# Tuning a minibinder against an N-acetyltransferase 9-like protein

The target, an N-acetyltransferase 9-like protein from Rhabditida: MKLNSNVKIVAKKCILVPYEPCHVAKYHKWMENEEIRRLTGSEQLSLDEEYEMQKTWRNDEDKLTFIVLEMNESGEEVDHMLGDVNLFISTSPSTENPSDDVITGEVEVMIAEPRGRGKGIGEEAVRVIIAWAYENLKIEQFCVKITDDNTPSLSLFKKKLGFKQIGYSTAFKEFTFELPKNRLISEFSSFLEKNAEIKEYK

The starting minibinder, 86 residues long: RVKKLSEEHKKVLRLIKDHFGIEGDNYIEALERMIEKAENPGKATEEDEELMDYLRDFLGGLSPEELLEYLQDILEFMEKYKYYMR

Folding the sequences together gives this model.
């Protein structure tokens, strides 16, 4: 997505920045780890292919991506990279009123660096991207797909973020969870104003 | 991230593609054709039904509705990630 290309979000526990070519080498190193690929359903690319994929992500208006940084701005930005947070955006006809469209953001979060885990950074990164997409993209429906053996993600989305199960896929052995609209309005719609500062990314 | 399908998914897709004689990597087209047959039994040939029966057994004894859901889930995945898959 191009809309967030100049957006830096400084939250309480992490910083979200656009995915740029300077991040690709570190991202590629994360994808060398087989367990990271398994948990994210990802394939390993060559470095050149990873650079091309970054261009694809930038140019796809149905994909919002932020790199997650730790709260340390000294030294090189690449050294502060912890993971990413994404929305895959889709539009489908409403089952209740087929002439109406429903826009859904499917959340993906990865805290690839062990030092970034167990600190609430993944929770905050998800809250930030949802709030930003609600305010700037007018997305009002959010879901996540989680493999049934991914205990950390199940704990995060069910227990911490309050998502509710709406389905299960036998093909992928994964749950689908949805954020209840009342929680979106009460917990997320004003989250950025209270918990983050929007800055220009250079 | 580039997304990937499991070896089970790849086998199912290969069987469907070969069944329809579809060339190249047109797995989405193959899957769409099989889904249409599963949704519309009156349009299914005997060979289509034999493949669907085989797939249901291969996948652990799925019902016809469970097979349809399985195929639809793979199609949704492939369409959503078609720019992010190999």
């Amino acid at each position: 997505m191009k809309l967030n290309s100049n957006v830096k979000i400084v939250a309480k526990k992490c910083i979200l920045v656009p995915y740029e070519p300077c991040h690709v080498a570190k991202y590629h190193k994360w994808m060398e780890n087989e367990e990271i690929r398994r948990l994210t359903g990802s394939e390993q690319l060559s470095l050149d292919e990873e650079y091309e994929m970054q261009k694809t992500w930038r140019n796809d208006e149905d994909k919002l991506t932020f790199i997650v940084l730790e709260m340390n701005e000294s030294g090189e930005e690449v050294d502060h990279m912890l993971g990413d947070v994404n929305l895959f955006i889709s539009t489908s006809p409403s089952t209740e009123n087929p002439s109406d469209d429903v826009i859904t953001g499917e959340v993906e979060v990865m805290i690839a660096e062990p030092r970034g885990r167990g600190k609430g950074i993944g929770e905050e990164a998800v809250r930030v991207i949802i709030a930003w997409a609600y305010e700037n993209l007018k997305i009002e429906q959010f879901c996540v797909k989680i493999t049934d053996d991914n205990t950390p993600s199940l704990s995060l989305f069910k227990k911490k973020l309050g998502f509710k199960q709406i389905g299960y896929s036998t093909a992928f052995k994964e749950f689908t969870f949805e954020l209840p609209k009342n929680r979106l309005i009460s917990e997320f719609s004003s989250f950025l104003e209270k918990n983050a500062e929007i800055k220009e990314y250079k | 991230r580039v997304k990937k399908l499991s070896e089970e998914h790849k086998k199912v897709l290969r069987l469907i593609k070969d069944h329809f004689g579809i060339e190249g990597d047109n797995y989405i087209e193959a899957l769409e054709r099989m889904i249409e047959k599963a949704e519309n039994p009156g349009k299914a040939t005997e060979e289509d039904e034999e493949l669907m029966d085989y797939l249901r057994d291969f996948l652990g004894g799925l019902s016809p509705e469970e097979l349809l859901e399985y195929l639809q889930d793979i199609l949704e995945f492939m369409e959503k990630y078609k720019y992010y898959m190999r």

The binder's N-terminal loop runs along target residues Gly41 to Leu45. Its helices 1 and 4 meet the target loop carrying Ala171 and Phe172, and helix 4 continues past strands bearing Phe88, Glu106 and Glu108. Its C-terminal tail lies near target Met53 and Trp57.

All structures and outcomes here are computed rather than measured, with each mutation judged from a predicted interface. Every mutant is compared with its parent, the best design so far.

## 1. Asp73→Met

Binder Asp73, in helix 4, hydrogen-bonds to target Ser169 and rests against Phe172. What happens with methionine here?

Predicted affinity falls, and the mutation is dropped. Met73 touches target Ser169, Ala171 and Phe172, but this packing probably cannot repay the lost hydrogen bond.

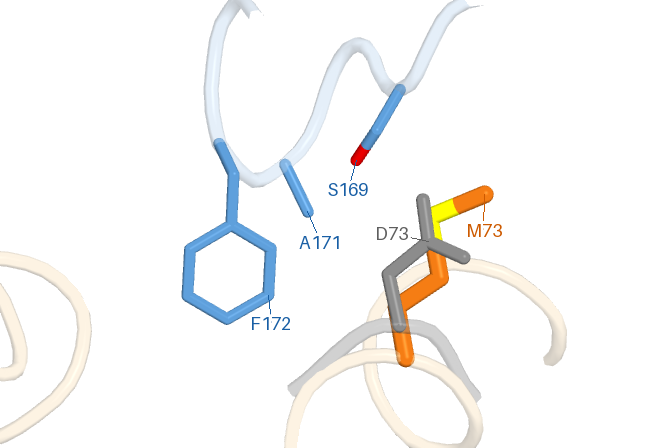
Asp73→Met, with the old side chain in gray, the new one in orange, and target Ser169, Ala171 and Phe172 in blue. In every panel, a dashed line is a polar contact in that particular model; the text counts only contacts that most of the models share.

## 2. Tyr81→Phe

Further along helix 4, Tyr81 lies against target Phe88 and hydrogen-bonds to Glu106 and Glu108. What does removing its hydroxyl do?

The mutant ranks about the same, so tyrosine stays. Phe81 has no lasting target contact, and binder Tyr84 leaves target Met53, Thr56 and Trp57. The contacts do not explain why these losses cost so little.

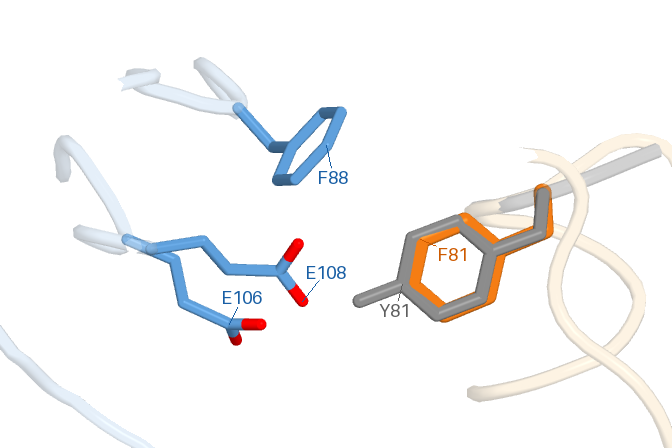
Tyr81→Phe beside target Phe88, Glu106 and Glu108.

## 3. Arg86→Gly

The binder's C-terminal residue, Arg86, forms a salt bridge with target Glu49. How does glycine compare?

Predicted affinity barely moves, and the parent is kept. Gly86 makes no consistent contact, suggesting that the bridge is worth little, as is common at a flexible chain end.

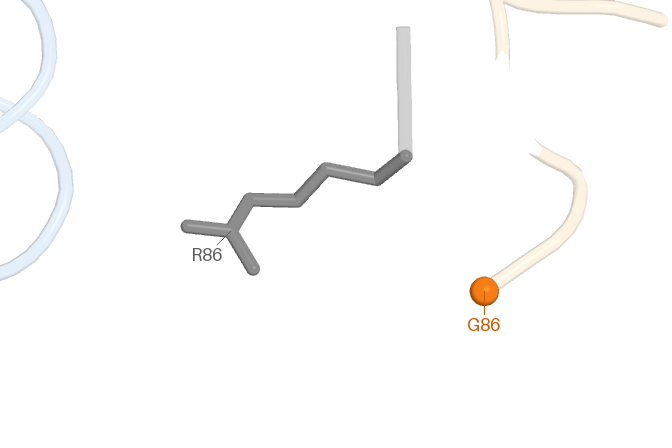
Arg86→Gly, with the old binder laid onto the new pose and no target residue near enough to draw.

## 4. Arg86→Lys

What if binder Arg86 instead becomes lysine, offering target Glu49 the same charge on a shorter side chain?

The predicted effect is neutral, and arginine remains. Lys86 keeps the salt bridge and also touches target Leu45. With glycine and lysine both tolerated, this position appears undemanding.

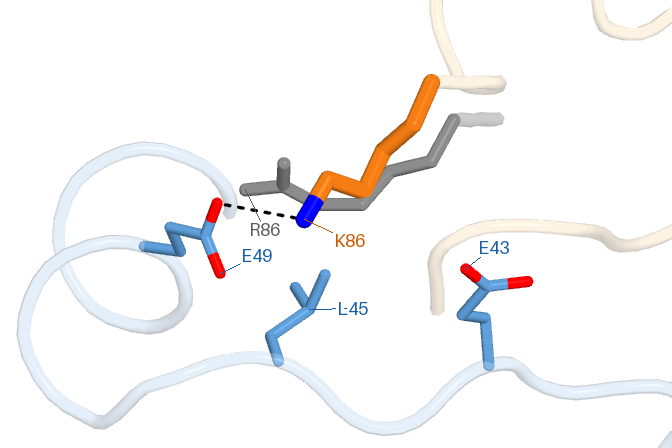
Arg86→Lys near target Glu43, Leu45 and Glu49.

## 5. Ile74→Val

Ile74, in binder helix 4, leans on target Phe172. Does shortening it to valine matter?

The ranking is essentially unchanged, so the parent stands. Val74 still reaches the ring, which suggests that isoleucine's extra carbon is dispensable.

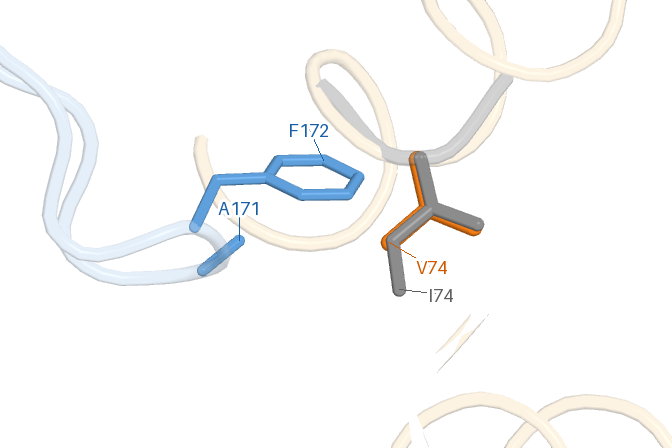
Ile74→Val beside target Ala171 and Phe172.

## 6. Phe77→Met

One helical turn along, binder Phe77 also meets target Phe172. How does flexible methionine fare in place of the aromatic ring?

It ranks level with the parent and is not adopted. Met77 maintains the contact with Phe172, probably because its long, polarizable side chain can mould itself to an aromatic surface.

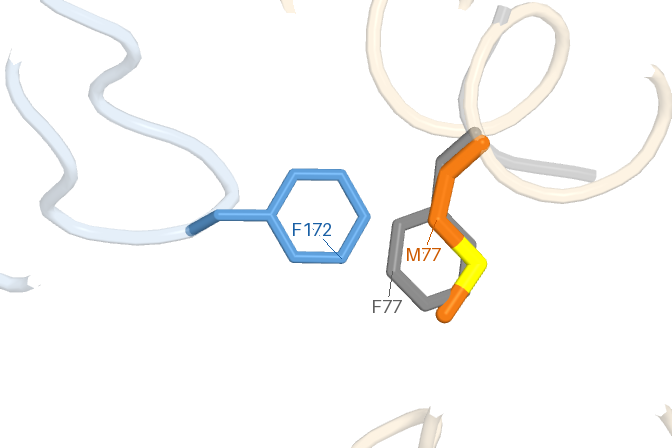
Phe77→Met against target Phe172.

## 7. Val2→Ser

In the binder's N-terminal loop, Val2 makes a backbone-to-backbone hydrogen bond with target Glu43 and touches Glu43, Leu45 and Met53. What does a small, polar serine change?

Predicted affinity holds steady, and valine is retained. Ser2 preserves the backbone bond and the Leu45 contact but gives up the other packing. The main chain may matter more here than side-chain bulk.

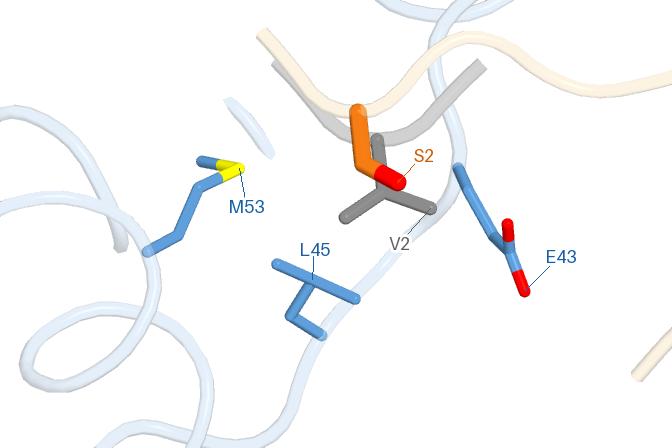
Val2→Ser among target Glu43, Leu45 and Met53.

## 8. Arg1→Gly

Binder Arg1 nestles against target Tyr27, Thr40, Ser42 and Trp57 and forms salt bridges with target Asp84 and Glu108. What follows when glycine removes the whole side chain?

Predicted affinity rises, and this mutant becomes the parent. Gly1 makes a backbone hydrogen bond to target Tyr27. In the tail, binder Lys82 gains a salt bridge with target Asp60, while binder Tyr84 leaves target Met53, Thr56 and Trp57. Perhaps fitting a bulky, charged arginine here costs more in crowding and lost hydration than its contacts return.

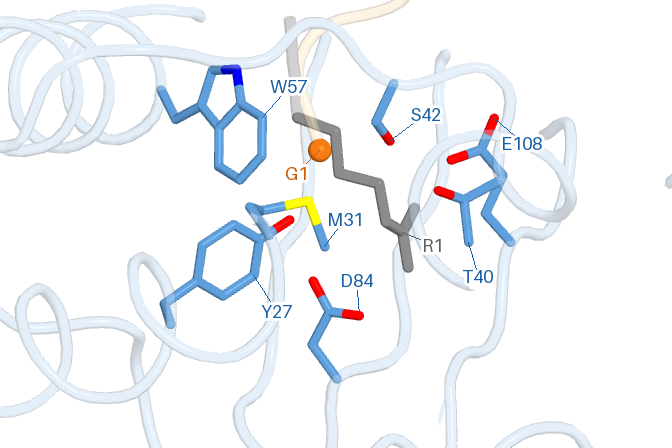
Arg1→Gly with target Tyr27, Thr40, Ser42, Trp57, Asp84 and Glu108.

## 9. Phe77→Leu

In the new parent, binder Phe77 still sits against target Phe172. What is the effect of leucine?

The mutant is a poorer predicted binder and is set aside. Leu77 does touch Phe172, but its shorter, branched shape may cover the ring less well than phenylalanine or methionine, although methionine was tested on the earlier parent.

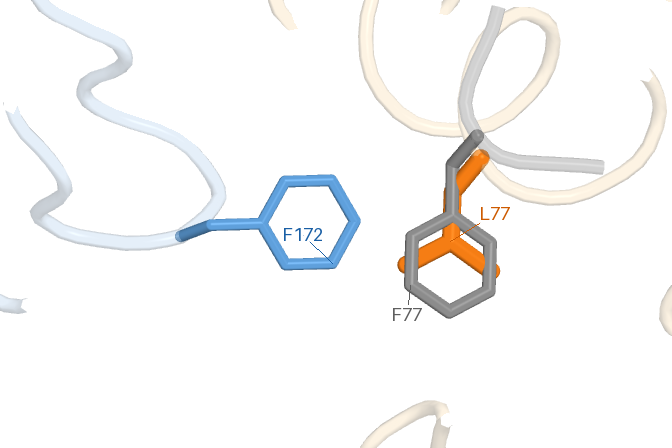
Phe77→Leu against target Phe172.

## 10. Phe77→Ile

Isoleucine branches closer to the backbone than leucine. How does it do in place of binder Phe77, facing target Phe172?

The modelled interface deteriorates, so phenylalanine stays. Ile77 reaches Phe172, but binder Lys3 trades its bonds to target Thr40 and Glu108 for contacts with Phe172 and Glu174. An awkward fit at position 77 may shift how the binder sits.

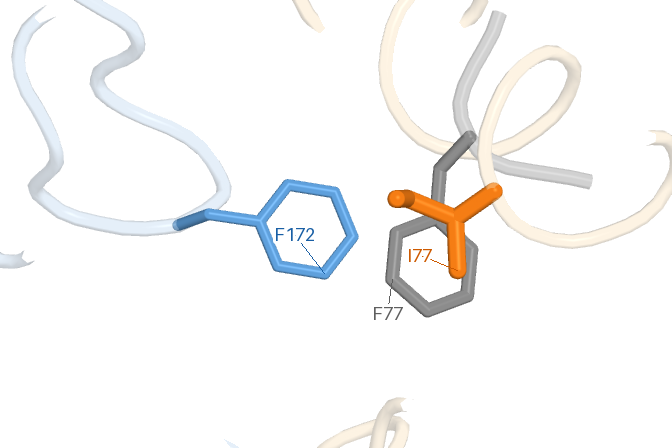
Phe77→Ile against target Phe172.

## 11. Lys3→Met

Lys3, in the binder's N-terminal loop, hydrogen-bonds to the backbone of target Thr40, lies along Phe88 and pairs with Glu108. What happens with methionine, similar in length but uncharged?

The predicted effect is negative, and lysine is kept. Met3 retains only the Phe88 contact. Lysine likely suits this spot because its hydrocarbon stem covers the ring while its charged tip serves the polar partners.

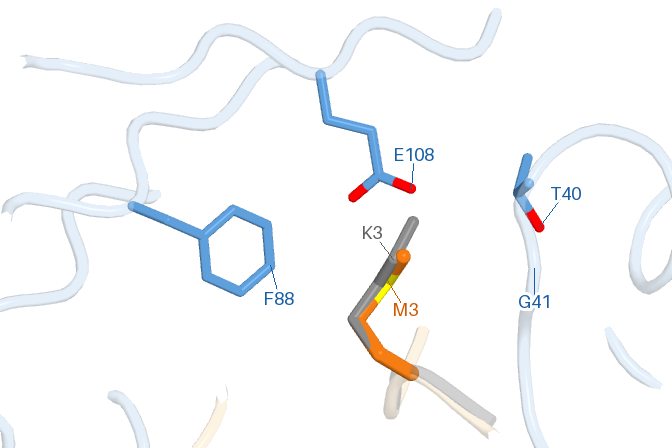
Lys3→Met with target Thr40, Gly41, Phe88 and Glu108.

## 12. Tyr70→Val

Tyr70, in binder helix 4, touches target Ala171. How does the much smaller valine compare?

The two rank about equally, leaving the parent in place. Val70 still meets Ala171, so a large ring seems unnecessary. Nearby, binder His9 exchanges its hydrogen bond to Ala171 for simple packing.

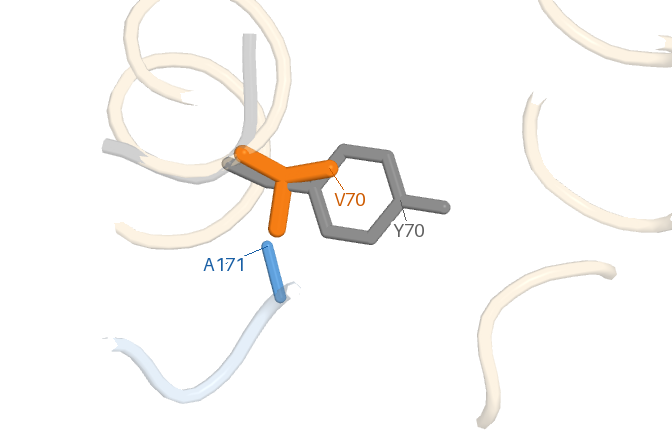
Tyr70→Val beside target Ala171.

## 13. Asp73→Met

Binder Asp73 still hydrogen-bonds to target Ser169 and contacts Phe172. What does methionine do now that the parent carries Gly1?

Predicted affinity falls sharply, and aspartate stays. Met73 rests on target Ser169 and Ala171, with neither the hydrogen bond nor the Phe172 contact. A loss on both parents suggests that the serine's hydroxyl favors a short hydrogen-bond acceptor opposite it.

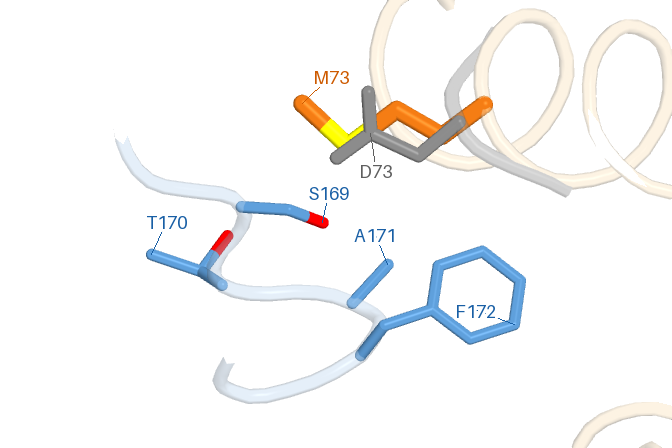
Asp73→Met with target Ser169, Thr170, Ala171 and Phe172.

## 14. Lys4→His

The backbone of binder Lys4 hydrogen-bonds to that of target Gly41, and the residue lies across Ser42 and Glu43. Does histidine make a difference in this loop?

Predicted affinity is about the same, and the mutation is not carried forward. His4 keeps those contacts and adds a hydrogen bond to Glu43, which may merely replace one with water.

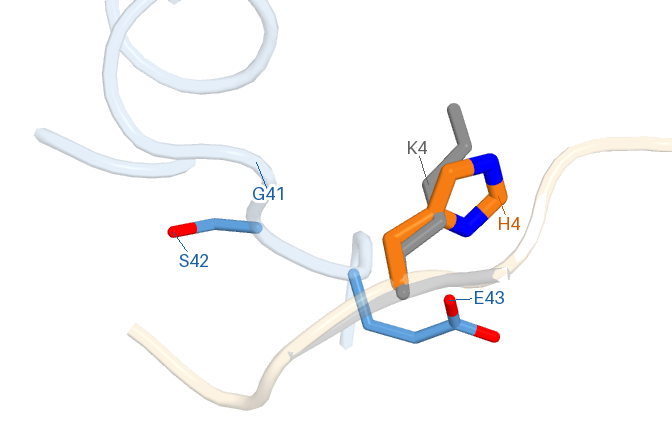
Lys4→His along target Gly41, Ser42 and Glu43.

## 15. His9→Trp

From binder helix 1, His9 hydrogen-bonds to the backbone of target Ala171 and touches Phe172. What comes of tryptophan's larger ring system?

The mutant ranks worse and is discarded. Trp9 finds no stable contact with the target, probably because it is too large for histidine's niche. Since Tyr70→Val loses the same hydrogen bond without penalty, fit may matter more than that bond alone.

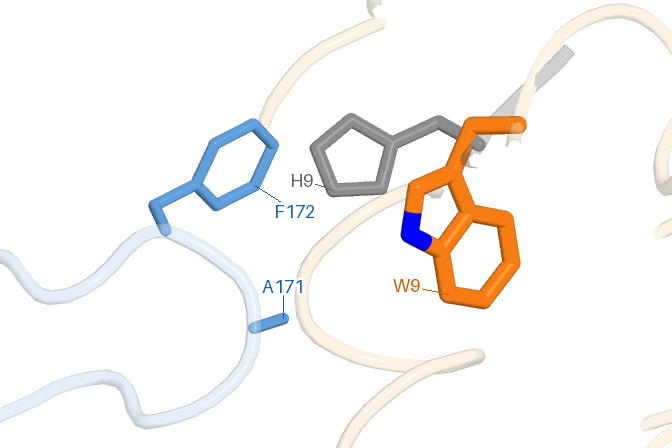
His9→Trp near target Ala171 and Phe172.

## 16. Val2→Ala

Binder Val2 pairs its backbone with target Glu43 and contacts Glu43, Leu45 and Met53. What if it is trimmed to alanine?

The modelled interface improves, making this mutant the parent. Ala2 keeps the backbone bond and the Leu45 contact, while binder Arg86 loses its bridge to target Glu49. A small nonpolar group may let the loop settle more easily. Serine makes the same contacts without a gain, however, so contacts alone do not explain the result. Serine's polarity, or the neighboring Arg1 in that mutant, could account for the difference.

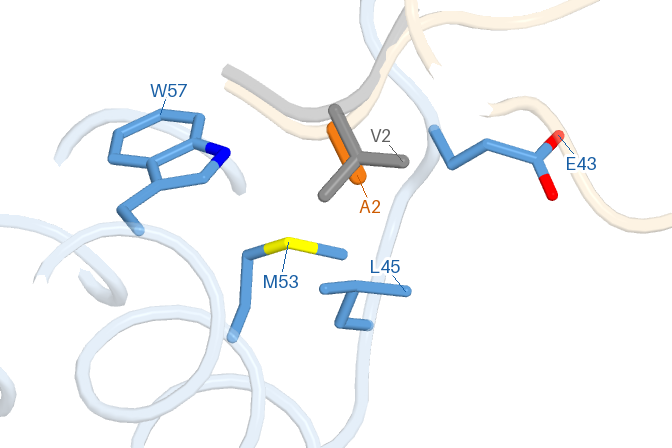
Val2→Ala among target Glu43, Leu45, Met53 and Trp57.

## 17. Tyr81→His

In this parent, Tyr81 of helix 4 lies against target Phe88 and Glu106 and hydrogen-bonds to Glu106. How does histidine perform?

It gives a poorer predicted binder, so tyrosine remains. His81 touches only Phe88. Phenylalanine also lacks the hydrogen bond yet is tolerated in the starting design, so histidine's smaller, more polar ring may be responsible, or the position may matter more in this parent.

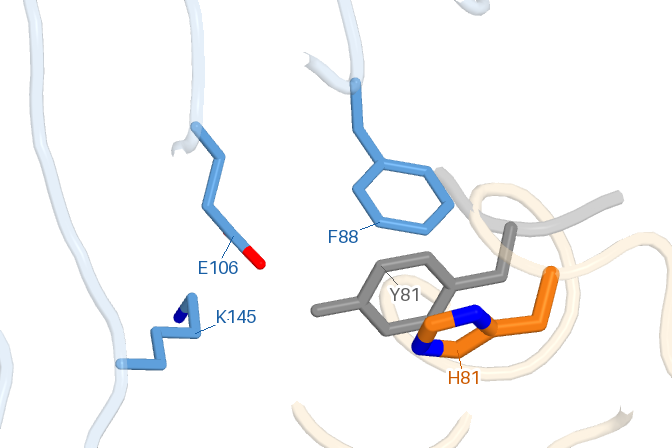
Tyr81→His with target Phe88, Glu106 and Lys145.

## The resulting design

The best design carries Arg1→Gly and Val2→Ala. It ranks far better than the start, and its interface is predicted with confidence.

Its sequence: GAKKLSEEHKKVLRLIKDHFGIEGDNYIEALERMIEKAENPGKATEEDEELMDYLRDFLGGLSPEELLEYLQDILEFMEKYKYYMR

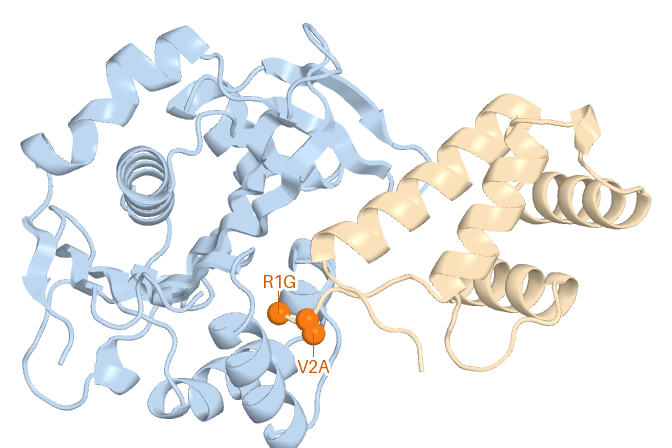
The whole final complex, with the target in pale blue, the binder in pale orange and the side chains that differ from the start as orange spheres.

## What this target wants from a binder

The predictions favor a slim N-terminus that binds largely through its backbone. Glycine at binder position 1 hydrogen-bonds to target Tyr27 and Ser42, alanine at 2 pairs with Glu43, and position 4 pairs with Gly41. At position 3, they favor a long, positive side chain that reaches target Thr40, Phe88 and Glu108.

Around target Phe172, the modelled interface gathers binder Leu5, His9, Asp73, Ile74 and Phe77. Here the preference is for compact histidine at 9, aspartate at 73 facing target Ser169, and phenylalanine or methionine at 77. Near target Phe88, binder position 81 suits tyrosine, with phenylalanine tolerated in the starting design. Binder Lys80 bridges to target Glu106 and binder Lys82 to Asp60 and Asp62, though no mutant tests either lysine. Binder positions 4, 70, 74 and 86 accept the substitutions tried.

The predictions disfavor bulky arginine at 1, methionine in place of the charged residues at 3 and 73, tryptophan at 9, branched aliphatic side chains at 77 and histidine at 81.